# Antibody mutations against a stress-response A/B barrel protein

The antibody Fv covered a surface of helices and loops on the stress-response A/B barrel domain-containing protein from Sulfoacidibacillus. This surface was rich in acidic side chains and included both ends of the target chain.

Target sequence: MVEHVVLIKWKADVSEAEKQHLLESLKALRDQIEGIQELRVGHNFSARSLGYDAGLVVTFADVESLSSYGPHPLHQKVAVRLNQAADLLALDFHPL

Starting antibody: VH: EVQLVQSGPEVKKPGASIKVSCRASGYTFEYYGLTWVRQAPGQGLEWMGWIFGGSGTTNSAQKFQGRVTMTTDTSTSTAYMEVRSLRSDDTAVYYCARRSLATRNRPAHDYWGQGTLVTVSS VL: DIVMTQSPLSLPVTLGQPASISCRSSRGLSYSNGNASLNWFQQRPGQSPRRLIHNLSNRLSGVPDRFSGSGSRTDFTLKISRVEAEDVGVYYCMQSDEFPLTFGQGTKVEIK

Predicted structure:
């Protein structure tokens, strides 16, 4: 079991329409890529966030499924645009 | 419909190299990883490594790093696994395998090649 | 590397009776909501292996419901509720929680 967490901090010149499009594109990956057990994306409402605006949490059954996710062409299509629009912080962990 | 067809059996001398092929059909090769597993005669299964079809990204067991190279050719939907500097204890059946996980419309599946016997003898 | 240790290594069984195979990991595997990155494989004589169970207890397509997996952390079990003649072969556990993926040494199931 692997949890993949991505925190999203939008760059200053990104439109609200582009932000919404990218978050919806991330949400759609749940149904497009095998090996995703759960995928949640949402807007931050916490003040203690160091300026991060949104979060993504993806649950994978194992390390092999996580390793297939990153290079997957459908994920890369979204990831390229997301990296251009935001500063990202990623964390992977095994639940205790 | 998904098939993994491996190259035929081979006999090699110590110090030679072997390149085993695994040709995939019936699915989008670039979307899946392939696993290489070997089994020495009368022995258990040993995981060798994994390669992603689209990018060629790999992970391999440390005992094989330095002697084993895994590659893909997306134009032919074929994975390759090369073992260099063969030793007699590399005599084994070599398998490729591909996994799919359950979807809303399909239960999980597992697909294996037929195996490739590589015999290393003087 | 996580070492997977199976017991017994040889398991003579009686048709129609239950059978149980144990697998122990050298480190705790992640466990959440009845899920862990533990797999079970079957290899019938002269055939390629096939995965029976993934994610601790989830049967793959075409696997009979007489096969069940359970366990947590370091101790895992494959059960066959009623052994059939076609169940003869070698069974392997495998962890997929971290690279390198590692198999147990196998349990040979044969009819008494």
């Amino acid at each position: 079991m692997v949890e993949h967490v991505v925190l999203i901090k939008w760059k200053a010149d990104v439109s609200e329409a582009e932000k919404q499009h990218l978050l919806e594109s991330l949400k759609a990956l749940r149904d497009q890529i095998e090996g995703i057990q759960e995928l949640r994306v949402g807007h931050n409402f916490s003040a203690r966030s160091l300026g991060y605006d949104a979060g993504l949490v993806v649950t994978f059954a194992d390390v092999e499924s996580l390793s297939s996710y990153g290079p997957h062409p459908l994920h890369q299509k979204v990831a390229v645009r997301l990296n251009q629009a935001a500063d990202l912080l990623a964390l992977d962990f095994h639940p205790l | 419909e998904v098939q993994l067809v491996q190259s035929g059996p081979e006999v090699k001398k110590p110090g030679a190299s072997i390149k085993v092929s695994c040709r995939a059909s019936g699915y989008t090769f670039e979307y899946y990883g392939l696993t290489w597993v070997r089994q020495a005669p009368g022995q258990g299964l040993e995981w060798m490594g994994w390669i992603f079809g689209g990018s060629g990204t790999t992970n391999s067991a440390q005992k094989f790093q330095g002697r084993v190279t895994m590659t893909t050719d997306t134009s032919t939907s074929t994975a390759y696994m090369e073992v260099r500097s063969l030793r007699s204890d590399d005599t084994a059946v070599y398998y490729c395998a591909r996994r799919s996980l359950a979807t809303r419309n399909r239960p999980a599946h597992d697909y294996w090649g037929q195996g490739t016997l590589v015999t290393v003898s003087s | 590397d996580i070492v997977m240790t199976q017991s017994p290594l040889s398991l003579p069984v009686t048709l129609g009776q239950p059978a149980s195979i144990s697998c122990r990991s050298s480190r705790g595997l992640s466990y959440s909501n009845g899920n862990a990155s533990l797999n079970w494989f079957q290899q019938r004589p002269g055939q390629s292996p096939r995965r029976l169970i993934h994610n601790l207890s989830n049967r793959l397509s075409g696997v009979p419901d007489r096969f069940s997996g359970s366990g947590s952390r370091t101790d895992f079990t494959l059960k066959i509720s009623r052994v059939e003649a076609e169940d003869v072969g070698v069974y392997y556990c495998m962890q997929s929680d971290e690279f390198p993926l590692t198999f147990g040494q196998g349990t040979k199931v044969e009819i008494k």

All structures and binding outcomes here were predicted computationally, not measured. Numbering is sequential along each chain. Each round modified the best design so far, called the reference, and was compared with it.

## 1. Heavy-chain Arg104→Val

Heavy-chain Arg104, in CDR-H3, formed a salt bridge with target Asp31 but lay near the like-charged target Arg30. With valine, the ranking was essentially unchanged, and the reference stayed. Valine made no lasting contact, so lost attraction may have balanced relieved repulsion.

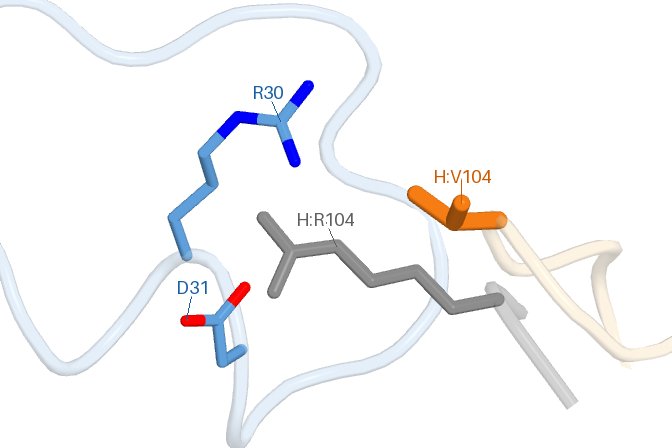
Heavy-chain Arg104→Val beside target Arg30 and Asp31, with the old side chain gray, the new one orange and target residues blue. Here and below, any dashes link polar atoms that lie close in one sampled model; the text goes by what most predictions agree on, which may be fewer bonds.

## 2. Heavy-chain Tyr32→His

In CDR-H1, heavy-chain Tyr32 rested against target Glu34 and hydrogen-bonded to it. Histidine came out about level and was not kept. It preserved the packing without the bond, while heavy-chain Arg98 gained a possibly compensating salt bridge to that glutamate.

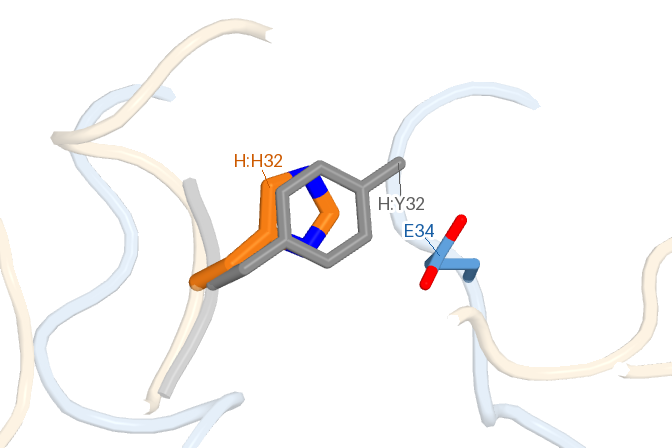
Heavy-chain Tyr32→His beside target Glu34.

## 3. Heavy-chain Tyr32→Thr and light-chain Phe99→Gln

Heavy-chain Tyr32 engaged target Glu34, while light-chain Phe99, in CDR-L3, lay against target Val63 and Ser67. Replacing both brought a large predicted loss, and the pair was dropped. Threonine only grazed Glu34, glutamine retained just Val63, and heavy-chain Thr35 and Trp50 lost contact with target Glu64. Reduced aromatic packing was a plausible cause, though neither mutation was isolated.

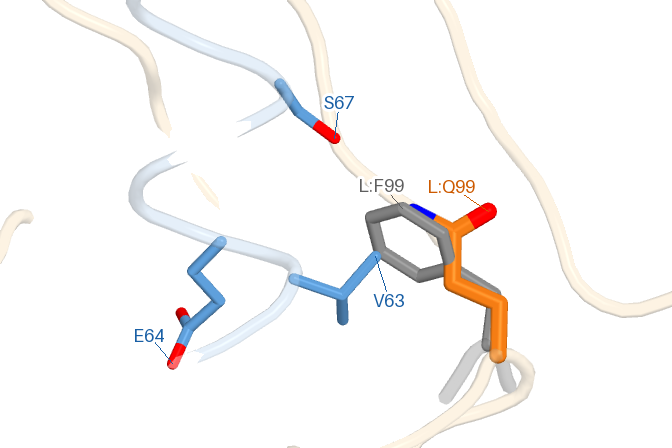
Light-chain Phe99→Gln with target Val63, Glu64 and Ser67.

## 4. Light-chain Phe99→Tyr

This mutation added a hydroxyl to the ring touching target Val63 and Ser67. The calculation showed no clear preference, so phenylalanine stayed. Tyrosine still met Val63 and hydrogen-bonded to Ser67 in place of packing there, apparently an even trade.

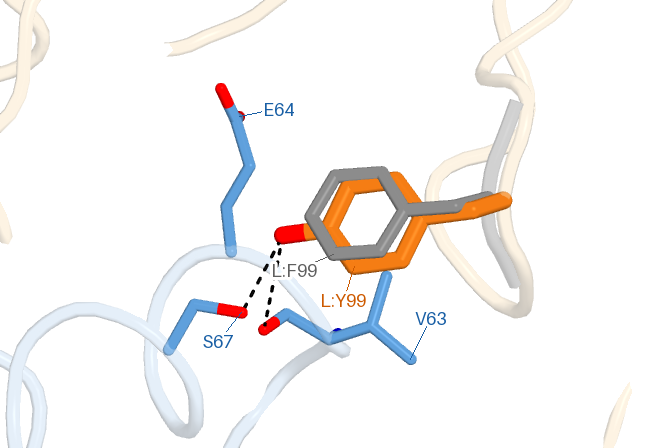
Light-chain Phe99→Tyr with target Val63, Glu64 and Ser67.

## 5. Light-chain Phe99→Trp

The same ring over target Val63 and Ser67 was enlarged to an indole. This design was predicted to bind more tightly and became the reference. Tryptophan kept the packing, extended it to target Glu64 and hydrogen-bonded to Ser67. Its broader surface and hydrogen-bond donor probably outweighed the loss of heavy-chain Thr35's bond to Glu64.

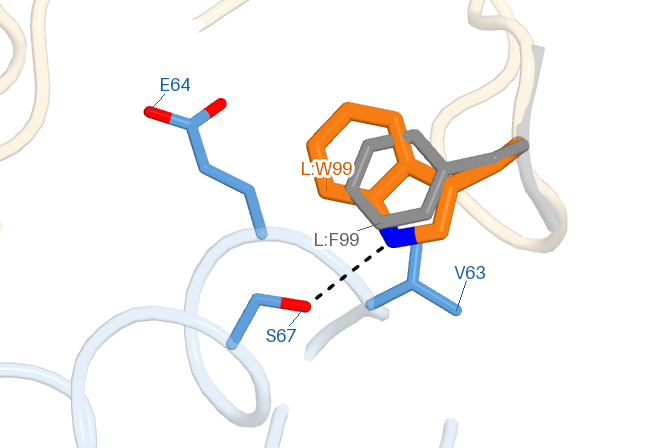
Light-chain Phe99→Trp with target Val63, Glu64 and Ser67.

## 6. Light-chain Ser30→Phe

Light-chain Ser30, in CDR-L1, hydrogen-bonded to the backbone of target Met1 and touched target His94 and Pro95. Phenylalanine ranked lower and was discarded. It found no steady partner, and light-chain Ser32 lost contact with Pro95, suggesting that a bulky ring fitted poorly beside the target's termini.

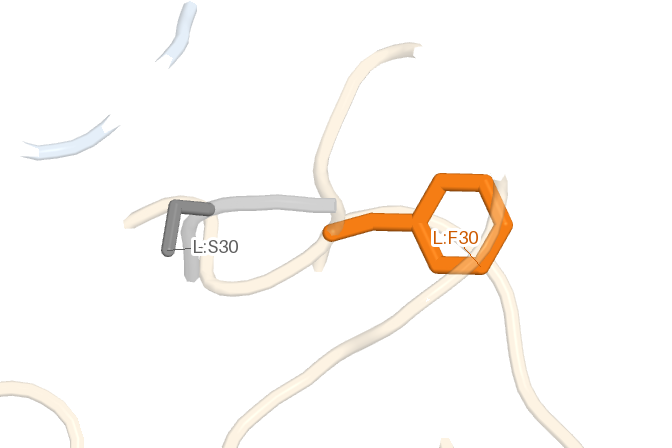
Light-chain Ser30→Phe, with the old binder overlaid on the new pose and no target residue near enough to draw.

## 7. Heavy-chain Thr57→Lys and light-chain Asp97→Asn

Heavy-chain Thr57, in CDR-H2, had no consistent target contact; light-chain Asp97, in CDR-L3, hydrogen-bonded to target His94 and the target Met1 backbone. The pair came out ahead in the prediction, and both were carried forward.

Lysine merely brushed target Ser67 and Pro71, and asparagine kept only the backbone bond to His94. Elsewhere, heavy-chain Trp50 and Arg99 gained hydrogen bonds to target Glu64 and Ser65, respectively. A more positive antibody may have suited this acidic surface, but neither mutation could be credited alone.

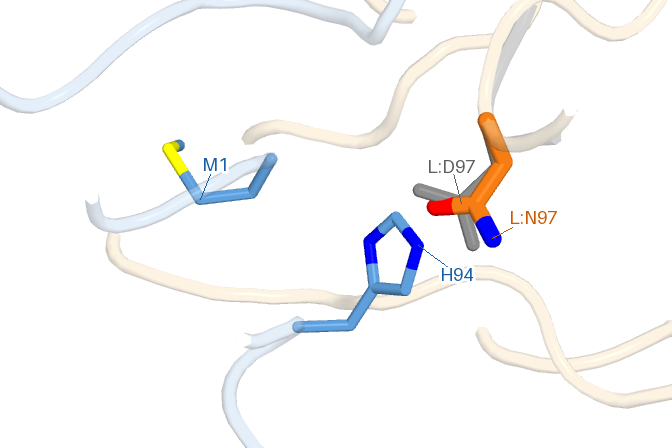
Light-chain Asp97→Asn with target Met1 and His94.

## 8. Light-chain Ser37→Ala

Light-chain Ser37, in CDR-L1, hydrogen-bonded to the target backbone at Met1 and Ala61 and touched target Asp62. Alanine made little predicted difference and was not adopted. Only the Asp62 packing survived, implying that the hydroxyl's bonds added little net benefit.

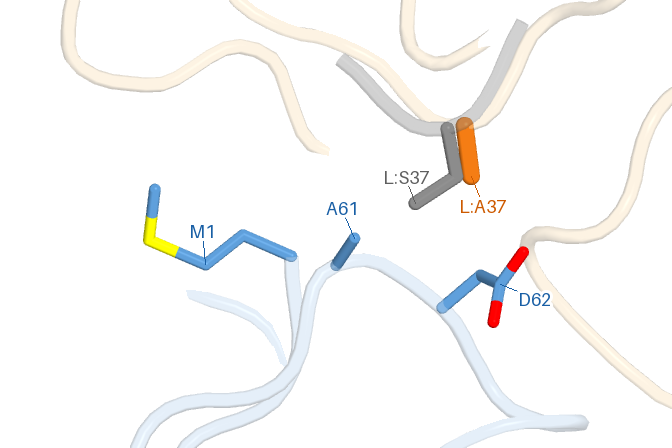
Light-chain Ser37→Ala with target Met1, Ala61 and Asp62.

## 9. Heavy-chain Trp50→His

Heavy-chain Trp50, in CDR-H2, spanned target Glu64, Ser67 and Ser68 and hydrogen-bonded to the glutamate. Histidine was strongly disfavored by the calculation, so tryptophan remained. The smaller ring scarcely reached Ser67, the antibody shifted, and heavy-chain Tyr31 lost target His72 and Leu74. The indole probably helped seat the antibody against this helix.

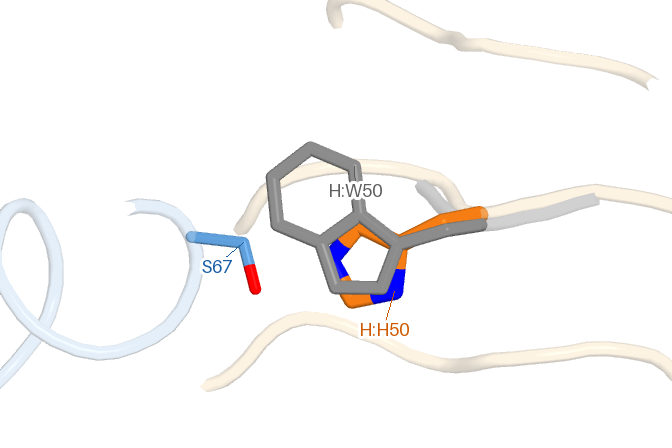
Heavy-chain Trp50→His near target Ser67, with the old binder overlaid on the new pose.

## 10. Light-chain Ser32→Ala and Trp99→Ser

Light-chain Ser32, in CDR-L1, touched target Met1, while light-chain Trp99 covered target Val63, Glu64 and Ser67. The double mutant ranked far lower and was set aside. Alanine still met Met1, but the new serine barely reached Val63, and heavy-chain Trp50 lost Glu64. Removing the indole was the likelier cause, although this was not tested separately.

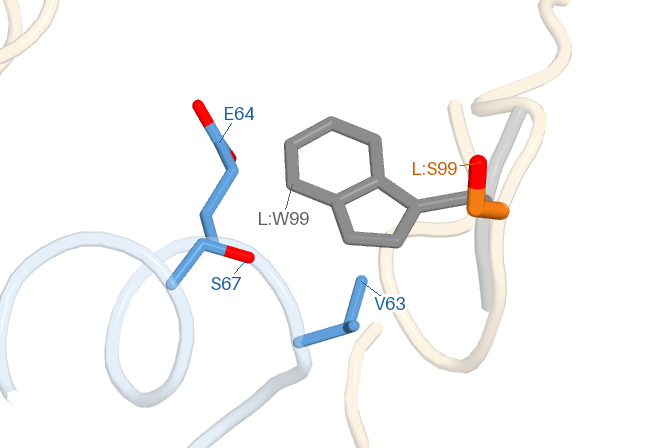
Light-chain Trp99→Ser with target Val63, Glu64 and Ser67.

## 11. Light-chain Ser96→Leu

In CDR-L3, light-chain Ser96 touched and hydrogen-bonded to target Asp62, and its backbone bonded to that of target Val63. Leucine gave a predicted gain and entered the reference. It gave up the Asp62 hydrogen bond, kept the backbone bond and packed against target Asp62 and Glu64. Heavy-chain Ala102 also gained a backbone bond to target Gly35. Fuller packing seemed to matter more than the hydroxyl, even between acidic residues.

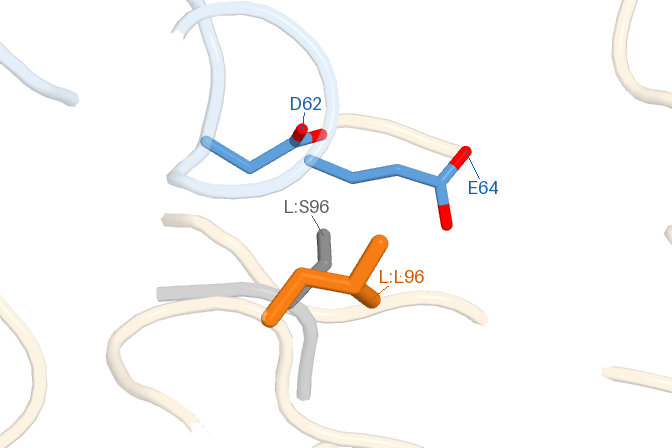
Light-chain Ser96→Leu with target Asp62 and Glu64.

## 12. Light-chain Leu96→Ser and Asn97→Asp

Both positions reverted to their starting residues. Leucine had contacted target Asp62, Val63 and Glu64, and asparagine target His94. The result was predicted to bind more weakly, leaving the reference intact. Hydrogen bonds to target Asp62 and Met1 returned, but leucine's Glu64 packing disappeared. That loss, perhaps with the restored negative charge, could explain the decline.

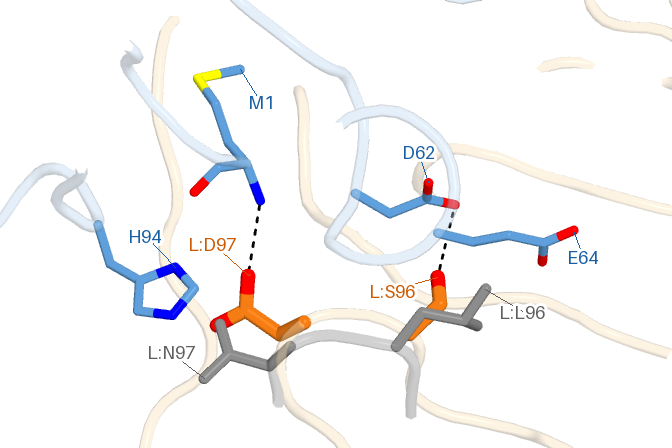
Light-chain Leu96→Ser and Asn97→Asp with target Met1, Asp62, Glu64 and His94.

## 13. Heavy-chain Arg99→Met

Heavy-chain Arg99, in CDR-H3, formed salt bridges with target Asp62 and Glu64. Methionine came out far behind in the prediction and was rejected. It held no stable contact, the pose moved, and heavy-chain Tyr32 and Leu101 lost their bonds to target Glu34. The positive charge likely anchored the loop.

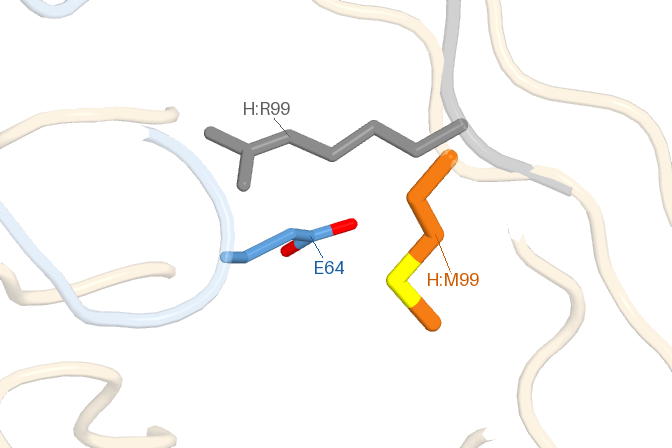
Heavy-chain Arg99→Met near target Glu64, with the old binder overlaid on the new pose.

## 14. Heavy-chain Lys57→Asn and Arg99→Lys

Heavy-chain Lys57 skimmed target Ser67 and Pro71, while heavy-chain Arg99 paired with target Asp62 and Glu64. The ranking hardly moved, and neither mutation was kept. Asparagine grazed Pro71, and the new lysine retained the Glu64 salt bridge. Set against methionine, this suggested that charge mattered more than arginine's shape, though the accompanying mutation clouded the comparison.

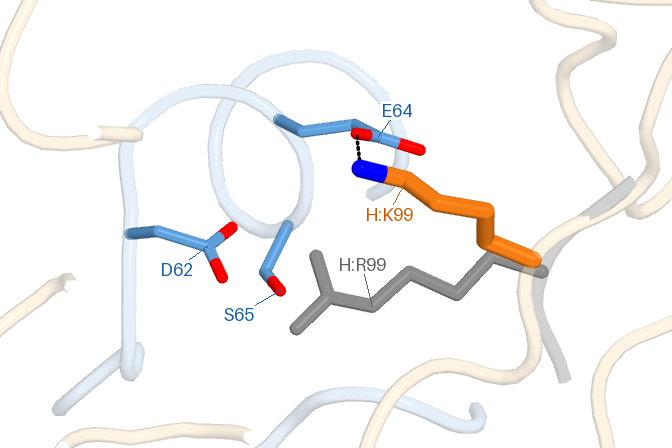
Heavy-chain Arg99→Lys with target Asp62, Glu64 and Ser65.

## 15. Light-chain Ser30→Val and Trp99→Phe

Light-chain Ser30 now touched target His94 and hydrogen-bonded to the target Pro95 backbone; light-chain Trp99 met target Val63, Glu64 and Ser67. The pair produced a predicted loss and was not retained. Valine made no persistent contact, and phenylalanine packed against Val63 and Ser67 without the Glu64 contact or hydrogen bond. Given rounds 5 and 6, both may have contributed.

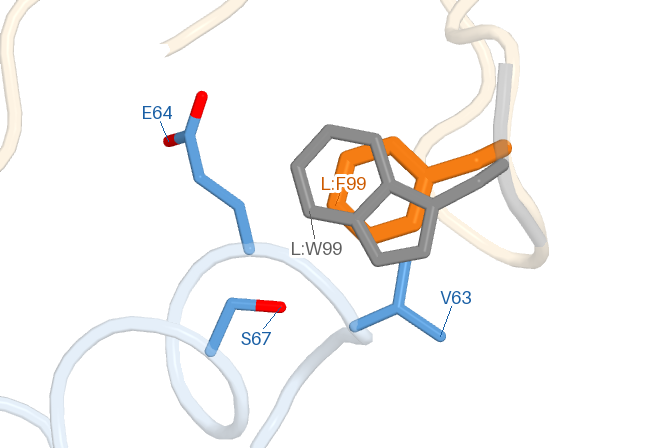
Light-chain Trp99→Phe with target Val63, Glu64 and Ser67.

## The final design and what the target wants

The best design came from round 11, carrying heavy-chain Thr57→Lys and light-chain Ser96→Leu, Asp97→Asn and Phe99→Trp. It ranked far higher than the start, with a confidently predicted interface.

Final antibody: VH: EVQLVQSGPEVKKPGASIKVSCRASGYTFEYYGLTWVRQAPGQGLEWMGWIFGGSGKTNSAQKFQGRVTMTTDTSTSTAYMEVRSLRSDDTAVYYCARRSLATRNRPAHDYWGQGTLVTVSS VL: DIVMTQSPLSLPVTLGQPASISCRSSRGLSYSNGNASLNWFQQRPGQSPRRLIHNLSNRLSGVPDRFSGSGSRTDFTLKISRVEAEDVGVYYCMQLNEWPLTFGQGTKVEIK

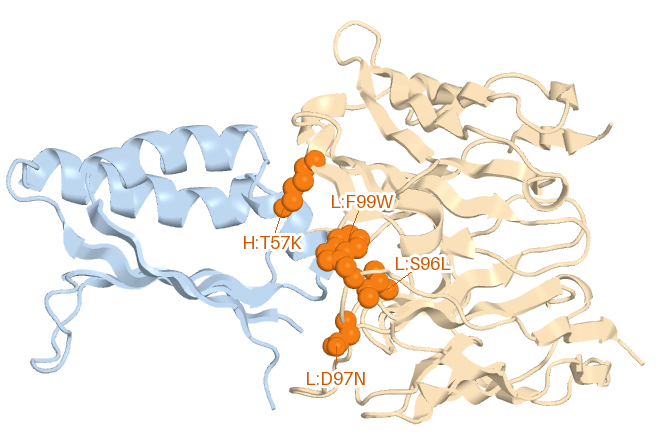
The final complex, with the target pale blue, the binder pale orange and side chains differing from the start as orange spheres.

The predictions favored an interface centered on target Asp62 to Ser68: tryptophans at heavy-chain 50 and light-chain 99, a positive side chain at heavy-chain 99 and leucine packing at light-chain 96. Heavy-chain Lys57 and light-chain Asn97 were favored as a pair, and a small, polar serine suited light-chain 30. Heavy-chain 32 and 104 and light-chain 37 each tolerated a single mutation without gain. The calculations argued against shrinking either tryptophan, neutralizing heavy-chain 99 or placing hydrophobic bulk at light-chain 30.